# Antibody Fv replacements against a putative Ekhidna endonuclease

The target is a putative endonuclease from Ekhidna: MYYVYILSNYSKTVFYVGMTDDPGRRMYEHKNKIYPGFTEKYNCDLLLYYEEFEGSDQAAHREHQLKRYRKEWKRNLIDSLNPDWKDLTDRFPFEP

Starting Fv, heavy (HC) and light (LC) chains each numbered sequentially: VH: QVQLQESGPGLVAPSQSLSITCTVSGFSLTSSSVNWVRQPPGKGLEWLGMIWGDGSTAYNSALKSRLSISKDNSKSQVFLKMNSLHTDDTARYYCARSLARSLSYWGQGTTLTVSS VL: DIVLTQSPASLSASVGETVTITCRASGNVVDLLAWYQQKQGKSPQLLVYYASTLADGVPSRFSGSGSGTQYSLKINSLQPEDFGSYYCQHSYDWLFTFGGGTKLEIK

Co-folded model of the target and the binder:
């Protein structure tokens, strides 16, 4: 199972689109700033949205598409799954 | 291999209740959502409702007063119940597994005729 | 509720032609739109989801496009097995809504 996901900073003004086969491990890495990059730099560690895929090629196609979305459309996607704009990390438990 | 199979009574009188069973294999009902869709003869598809892995449900707003969806995870079965049948409820009834907010796997469907 | 309007309702075409079917939404569905094929007497089959993502095993002559309120399914170089009915469907707000369908017939 592959996931395409949207993260934000606390103020919900900066968005990041990513892809993973292990959302629990990946969110642990983001929240603990394990790797340098965009999410470490801009504090994007709230999981606001995700989409599920059986194949990695399908997920990669969708990730590319979502990265080109305007902020308004990313907000609309978030509203469609997560109208309360809560951090969804707990849907993917992980034990380091 | 993912499979879904519907079974139902075939013929039911008006004002009676419908009960259709969807038996699934190749996936777990605790981690997947199952949907019900019907198609009247010669007409289009109409979504009826769904049940999530955690047992929560959603229904077509026009029909929700007459619909109930439940499941038995240990038997790999999903149940559709519809009350107060009309002849307009005559249709082929499908169950379908949803993935990625779409209906990716469908059963063969079972025909319900509502006739006196 | 967001309503889907498909056009045309029916379409005649020859093997080898390219056809396009359209689906208009009454509100923005943010690419949460799928396309299905149903051959006569058979169950529907998923072709495209998230507006443009091709389902596994679907031939590359099928493609989905569009955004917001306007979506299209394109079939390049029609094959005999492509004749049947086509439905769009959105899943905005967890409510699954189908379009009225398009019947694609051999000319």
């Amino acid at each position: 199972m592959y996931y395409v996901y949207i993260l934000s900073n606390y103020s919900k003004t900066v968005f990041y689109v990513g892809m993973t086969d292990d959302p629990g491990r990946r969110m642990y890495e983001h929240k603990n700033k394990i790797y340098p990059g965009f999410t470490e730099k801009y504090n994007c560690d709230l999981l606001l949205y995700y989409e599920e895929f059986e194949g990695s090629d399908q997920a990669a196609h969708r990730e590319h598409q979502l990265k080109r979305y305007r902020k308004e459309w990313k907000r609309n996607l978030i509203d469609s799954l997560n109208p309360d704009w809560k951090d969804l990390t707990d849907r993917f438990p992980f034990e380091p | 291999q993912v499979q879904l199979q519907e079974s139902g009574p075939g013929l039911v009188a008006p004002s009676q209740s419908l009960s259709i069973t969807c038996t699934v294999s190749g996936f777990s009902l605790t981690s997947s959502s199952v949907n019900w869709v019907r198609q009247p003869p010669g007409k289009g598809l109409e979504w009826l409702g769904m049940i999530w892995g955690d047992g929560s449900t959603a229904y077509n707003s026009a029909l929700k007063s007459r619909l109930s969806i439940s499941k038995d995870n240990s038997k790999s079965q999903v149940f559709l119940k519809m009350n107060s049948l009309h002849t307009d409820d005559t249709a082929r009834y499908y169950c379908a597994r949803s993935l990625a907010r779409s209906l990716s796997y469908w059963g063969q469907g079972t025909t319900l005729t509502v006739s006196s | 509720d967001i309503v889907l309007t498909q056009s045309p309702a029916s379409l005649s075409a020859s093997v080898g032609e390219t056809v396009t079917i359209t689906c208009r939404a009454s509100g923005n569905v943010v690419d949460l739109l799928a396309w299905y094929q149903q051959k006569q007497g058979k169950s529907p089959q998923l072709l495209v989801y998230y507006a443009s993502t091709l389902a596994d095993g679907v031939p590359s002559r099928f493609s989905g496009s569009g955004s917001g309120t306007q979506y299209s399914l394109k079939i390049n170089s029609l094959q005999p097995e492509d004749f049947g009915s086509y439905y769009c469907q959105h899943s905005y707000d967890w409510l699954f809504t189908f379009g009225g369908g398009t019947k694609l017939e051999i000319k």

All structures here were computed, and the binding outcomes are predictions drawn from them, not measurements.

## LC S52D

LC S52D lowered predicted affinity. LC Ser52, in CDR-L2, had only grazed target Gln65. With Asp there, the Fv could not be docked reliably, so the contacts offered no explanation.

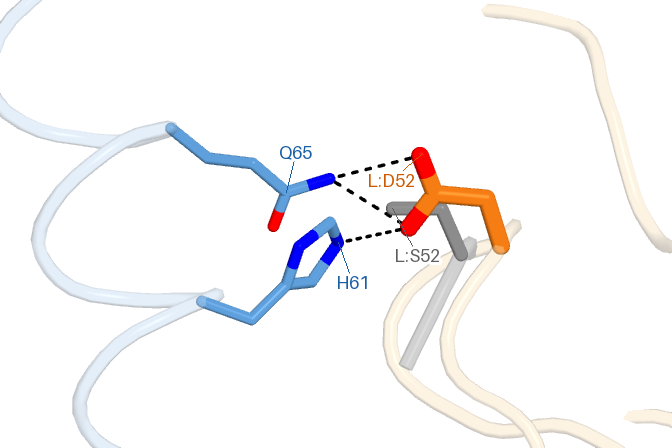
LC S52D near target His61 and Gln65, with the old side chain gray, the new one orange and target residues blue. The close-ups each come from a single predicted structure, whose polar contacts are dashed; the description keeps to bonds found in a majority of the models.

## LC Y50N

LC Y50N gave a predicted loss. The CDR-L2 tyrosine had rested against target Glu51, Phe53 and Arg62, and the mutant had no dependable pose. A small polar amide probably could not cover that patch as a ring did.

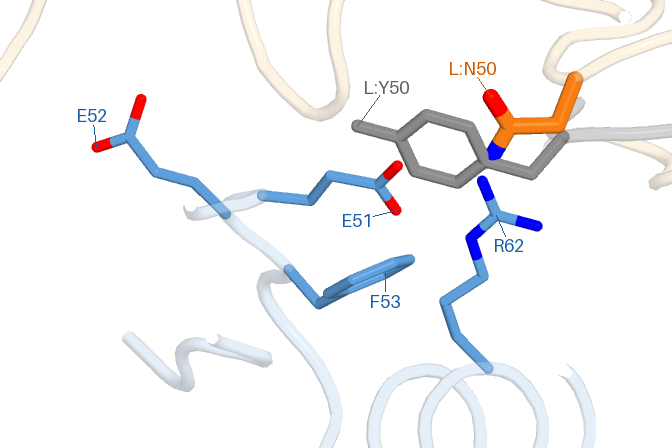
LC Y50N with target Glu51, Glu52, Phe53 and Arg62.

## LC Y50F

Predicted affinity rose sharply with LC Y50F, which became the incumbent. Phe kept the same three target partners, although LC Asp31 lost its hydrogen bond to target Tyr69. The contacts did not explain the gain, but the ring may have settled better without a hydroxyl to accommodate.

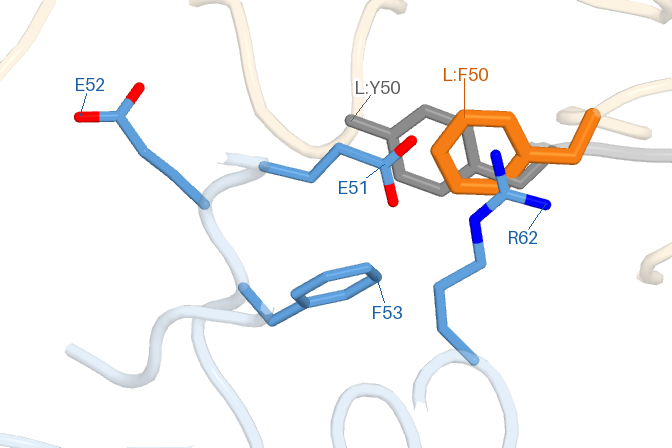
LC Y50F with target Glu51, Glu52, Phe53 and Arg62.

## HC A100I + HC R101E + LC D31N

Together, HC A100I + HC R101E + LC D31N caused a large predicted loss, and no trustworthy pose emerged. In CDR-H3, HC Ala100 had touched target Phe53 and made a backbone hydrogen bond with Glu52, while HC Arg101 had hydrogen-bonded to target Tyr49 and Ser80. LC Asp31 had been peripheral. Reversing a charge near target Glu51 was a plausible cause, though it was not isolated.

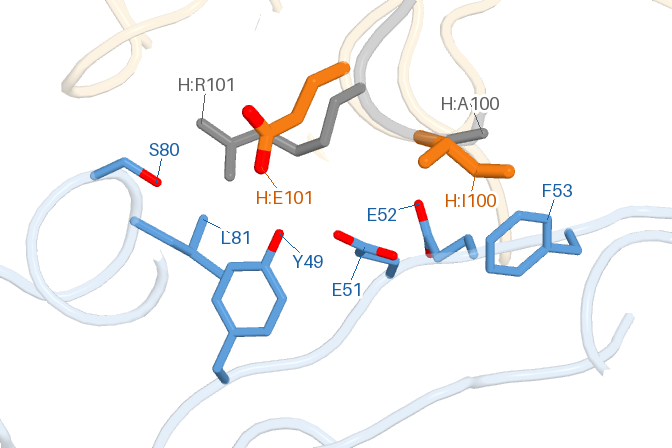
HC R101E + HC A100I laid onto the earlier pose, with target Tyr49, Glu51, Phe53 and Ser80.

## HC A100M + LC D93N + LC W94I

HC A100M + LC D93N + LC W94I brought a predicted gain, and all three were carried forward. HC Met100 preserved alanine's contacts. In CDR-L3, LC Ile94 lay against target Leu81, as Trp had, and added contact with Pro83 and a backbone hydrogen bond to Ser80. LC Asn93 lacked Asp's backbone bond to target Ser80 in this model, but removed a negative charge near target Asp79. No single replacement could be credited.

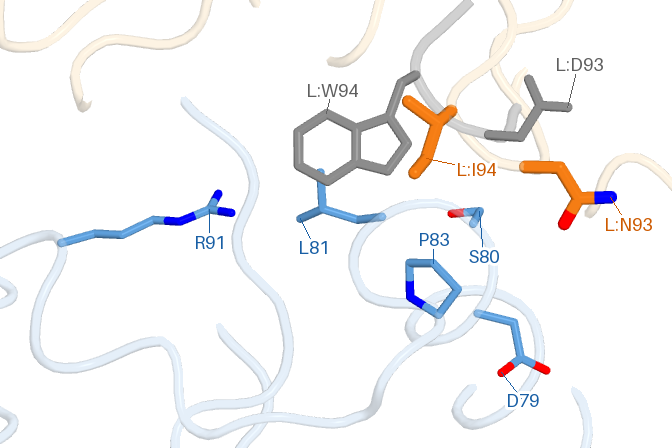
LC W94I + LC D93N with target Asp79, Ser80, Leu81 and Pro83.

## HC S31T + LC S91N

Predicted affinity rose with HC S31T + LC S91N, making this mutant the incumbent. HC position 31, in CDR-H1, skimmed target Met1 and Glu52 before and after, and LC position 91 did likewise with target Ser80. Such faint contacts left the gain unexplained.

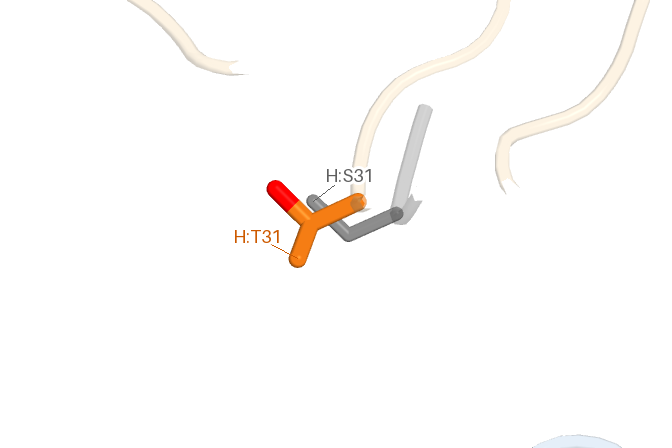
HC S31T, with no target residue close enough to draw.

## HC R101T + LC V30I + LC Y49N

A steep predicted loss followed HC R101T + LC V30I + LC Y49N. HC Thr101 made none of arginine's hydrogen bonds to target Tyr49 and Ser80, and LC Asn49 lost tyrosine's faint contact with target Gln58. LC Ile30 added target Trp73 to valine's partners, Asn76 and Leu77. The pose shifted, and HC Arg97 traded its salt bridge with target Glu54 for one with Glu52. Threonine was probably too short to replace arginine, though blame could not be apportioned.

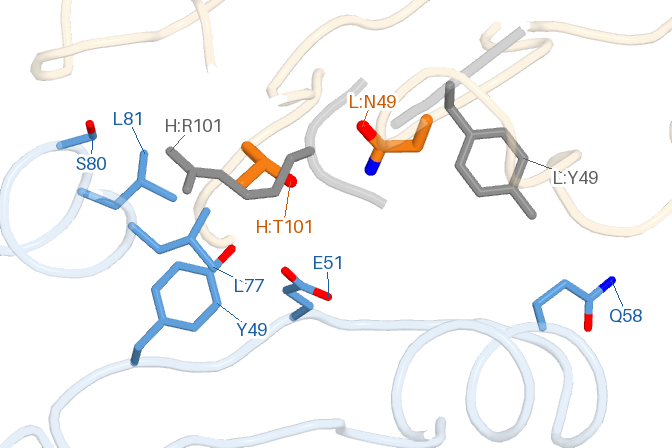
HC R101T + LC Y49N with target Tyr49, Glu51, Gln58 and Ser80.

## LC N28I + LC L32G + LC F50L

With LC N28I + LC L32G + LC F50L, predicted affinity fell heavily. In CDR-L1, LC Gly32 gave up leucine's contact with target Leu77, and LC Ile28 lost a marginal one with target Asn76. LC Leu50 reached target Phe53 and Arg62 but no longer Glu51. The salt bridge from HC Arg97 to target Glu54 also broke, and HC Arg101 ended up near the like-charged target Arg62. Shrinking two hydrophobic side chains may have unsettled the neighboring heavy-chain loop.

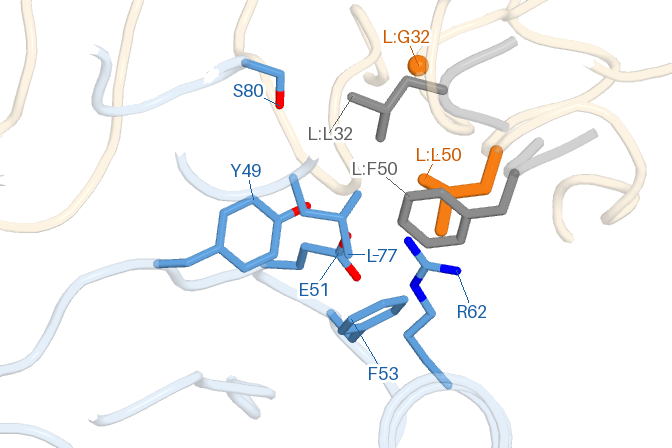
LC F50L + LC L32G with target Glu51, Phe53, Arg62 and Leu77.

## LC L32Q + LC F50Y

LC L32Q + LC F50Y produced a large predicted loss. Polar LC Gln32 only brushed target Leu77, where leucine had nestled. LC Tyr50 hydrogen-bonded to target Glu51 but lost contact with Phe53. The new bond apparently did not make up for the lost nonpolar packing, consistent with the earlier preference for Phe.

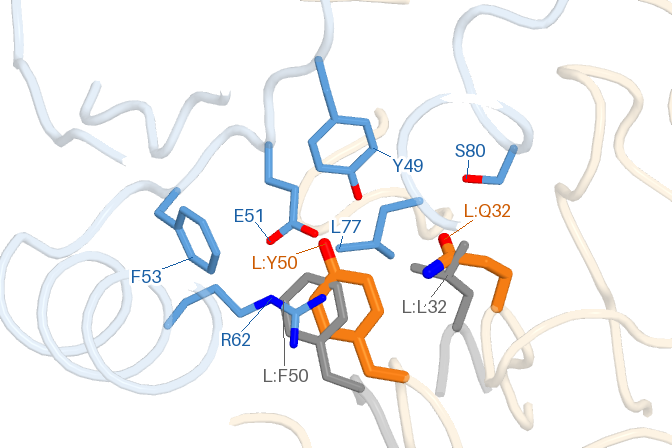
LC F50Y + LC L32Q with target Glu51, Phe53, Arg62 and Leu77.

## LC N93I

Predicted affinity fell with LC N93I. In the incumbent's model, LC Asn93 did make a backbone hydrogen bond with target Ser80. Ile lost it, although LC Tyr92 gained contact with target Asn76. Because the bond involved only main-chain atoms, the branched side chain may have acted by changing the loop's shape.

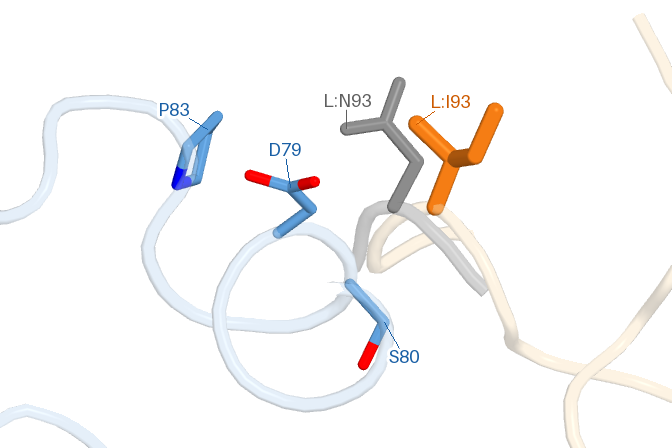
LC N93I with target Asp79, Ser80 and Pro83.

## LC L32Y

LC L32Y cut predicted affinity severely. Leucine had sat against target Leu77, whereas the mutant could not be placed with any certainty. The ring was perhaps too bulky or too polar at its tip for that space.

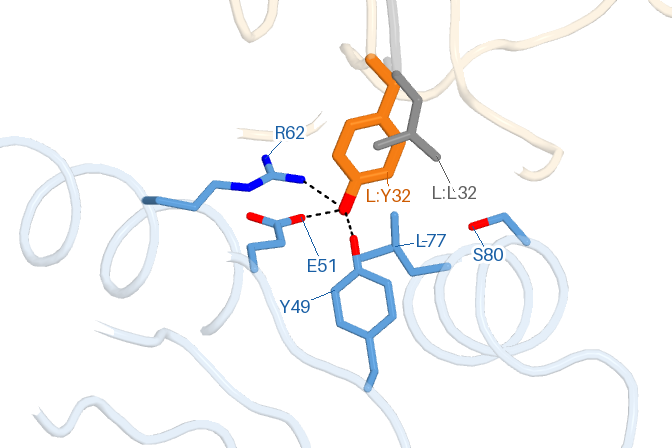
LC L32Y with target Tyr49, Glu51, Arg62, Leu77 and Ser80.

## LC Y49Q

The predicted loss from LC Y49Q was large. This framework tyrosine had scarcely met target Gln58, and its replacement made no consistent contact. However, HC Arg101 lost its packing against target Tyr49 and its bond to the Ser80 backbone. That suggested the LC ring helped hold CDR-H3 in place.

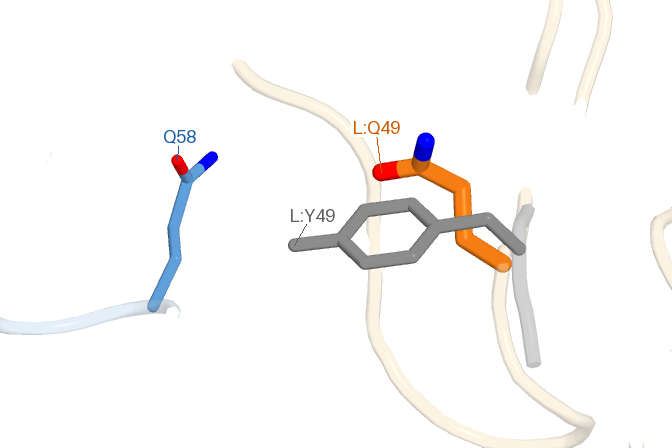
LC Y49Q with target Gln58.

## LC D31E + LC D56L

LC D31E + LC D56L left predicted affinity essentially unchanged, and the incumbent stayed. LC Glu31 grazed target Tyr69 just as Asp had. LC Leu56 lost a faint contact with target Gln58, which gained a hydrogen bond from LC Tyr49. Both positions seemed too peripheral to matter much.

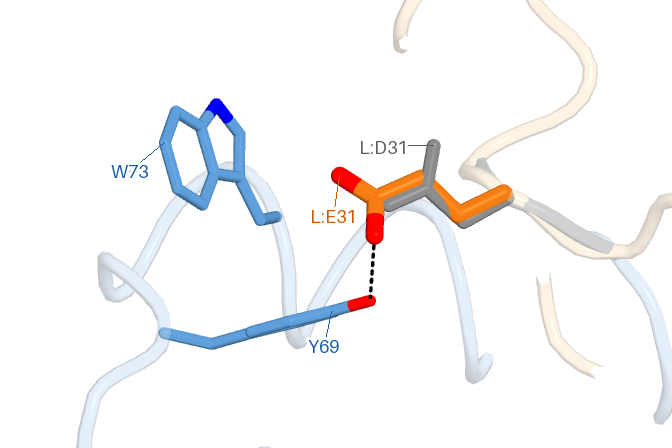
LC D31E with target Tyr69 and Trp73.

## LC N93T

LC N93T resulted in a predicted loss. Like Ile, Thr failed to keep the backbone bond to target Ser80. HC Arg101 also lost its packing against target Tyr49 and its bond to the Ser80 backbone. Both replacements branch at the beta carbon, which pointed to shape more than polarity as the problem.

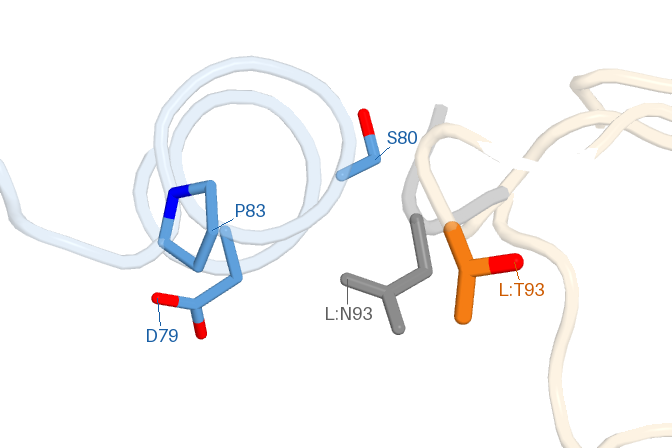
LC N93T with target Asp79, Ser80 and Pro83.

## HC L99I + HC M100T + LC Y49G

Predicted affinity dropped steeply for HC L99I + HC M100T + LC Y49G. HC Ile99 retained leucine's contacts with target Glu52 and Glu54 but not Met1. HC Thr100 still touched target Phe53 but lost the backbone bond to Glu52. With LC Gly49, HC Arg101 again stopped resting on target Tyr49, and a regained bond from LC Asp31 to target Tyr69 did not compensate. Branching in CDR-H3 and loss of the supporting ring could each have contributed.

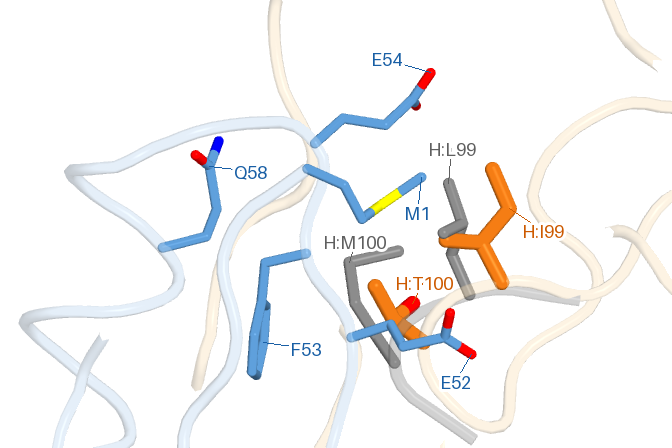
HC L99I + HC M100T with target Met1, Glu52, Phe53 and Glu54.

## HC R101Q

On its own, HC R101Q caused a large predicted loss. Gln hydrogen-bonded to the backbone of target Tyr50 and touched Glu51 and Leu81, but abandoned arginine's bonds to Tyr49 and Ser80. A new salt bridge from HC Asp54 to target Arg91 did not rescue it. Arginine's reach, multiple donors and positive charge probably all suited this site.

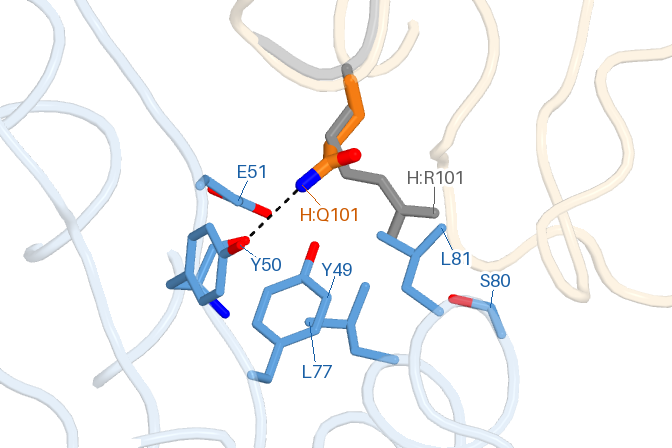
HC R101Q with target Tyr49, Tyr50, Glu51, Ser80 and Leu81.

## LC N91D

LC N91D made no appreciable difference to predicted affinity and was not kept. Asn and Asp both only skimmed target Ser80, so the added charge probably had little to interact with.

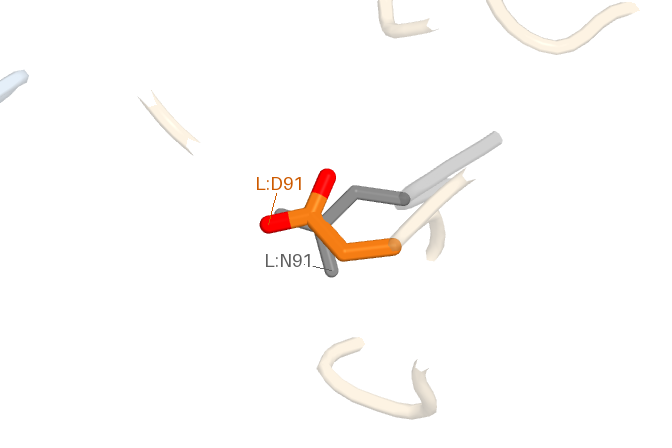
LC N91D, with no target residue close enough to draw.

## The final design

The best design combined HC S31T + HC A100M + LC Y50F + LC S91N + LC D93N + LC W94I. Its interface was modelled confidently, and its predicted affinity was far above that of the start.

Final sequences: VH: QVQLQESGPGLVAPSQSLSITCTVSGFSLTTSSVNWVRQPPGKGLEWLGMIWGDGSTAYNSALKSRLSISKDNSKSQVFLKMNSLHTDDTARYYCARSLMRSLSYWGQGTTLTVSS VL: DIVLTQSPASLSASVGETVTITCRASGNVVDLLAWYQQKQGKSPQLLVYFASTLADGVPSRFSGSGSGTQYSLKINSLQPEDFGSYYCQHNYNILFTFGGGTKLEIK

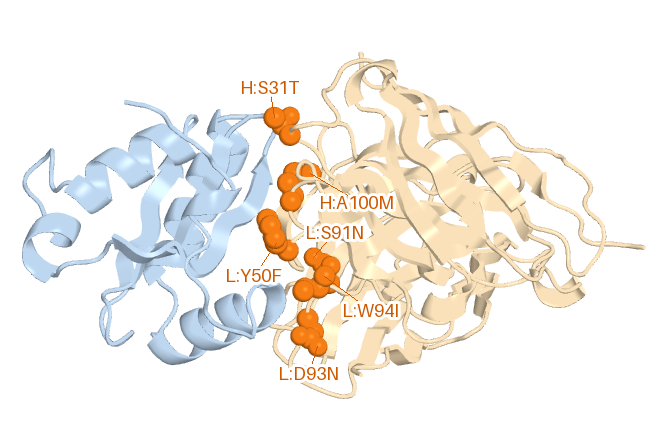
The final complex, with the target pale blue, the Fv pale orange and side chains that differ from the start as orange spheres.

## What this target wants

The predictions favored arginine at HC 101, linking target Tyr49 and Glu51 on a strand to Ser80 on a helix. Beside it, HC Met100 made a backbone bond to target Glu52, while HC Arg97, Leu99 and Tyr105 engaged target Glu54, although their individual contributions were never isolated.

On the light chain, they favored a ring without a hydroxyl at LC 50, over target Glu51, Phe53 and Arg62, and leucine at LC 32 against target Leu77. LC Asn93 and Ile94 held target Ser80 through their backbones, with the aliphatic Ile94 against target Leu81. LC Tyr49 seemed to matter as a support despite minimal direct contact.

The predictions argued against replacing HC Arg101, removing the ring at LC 49 or 50, or putting Asp at LC 52, a beta-branched residue at LC 93, or a polar or bulky one at LC 32. LC 31, 56 and 91 appeared more forgiving.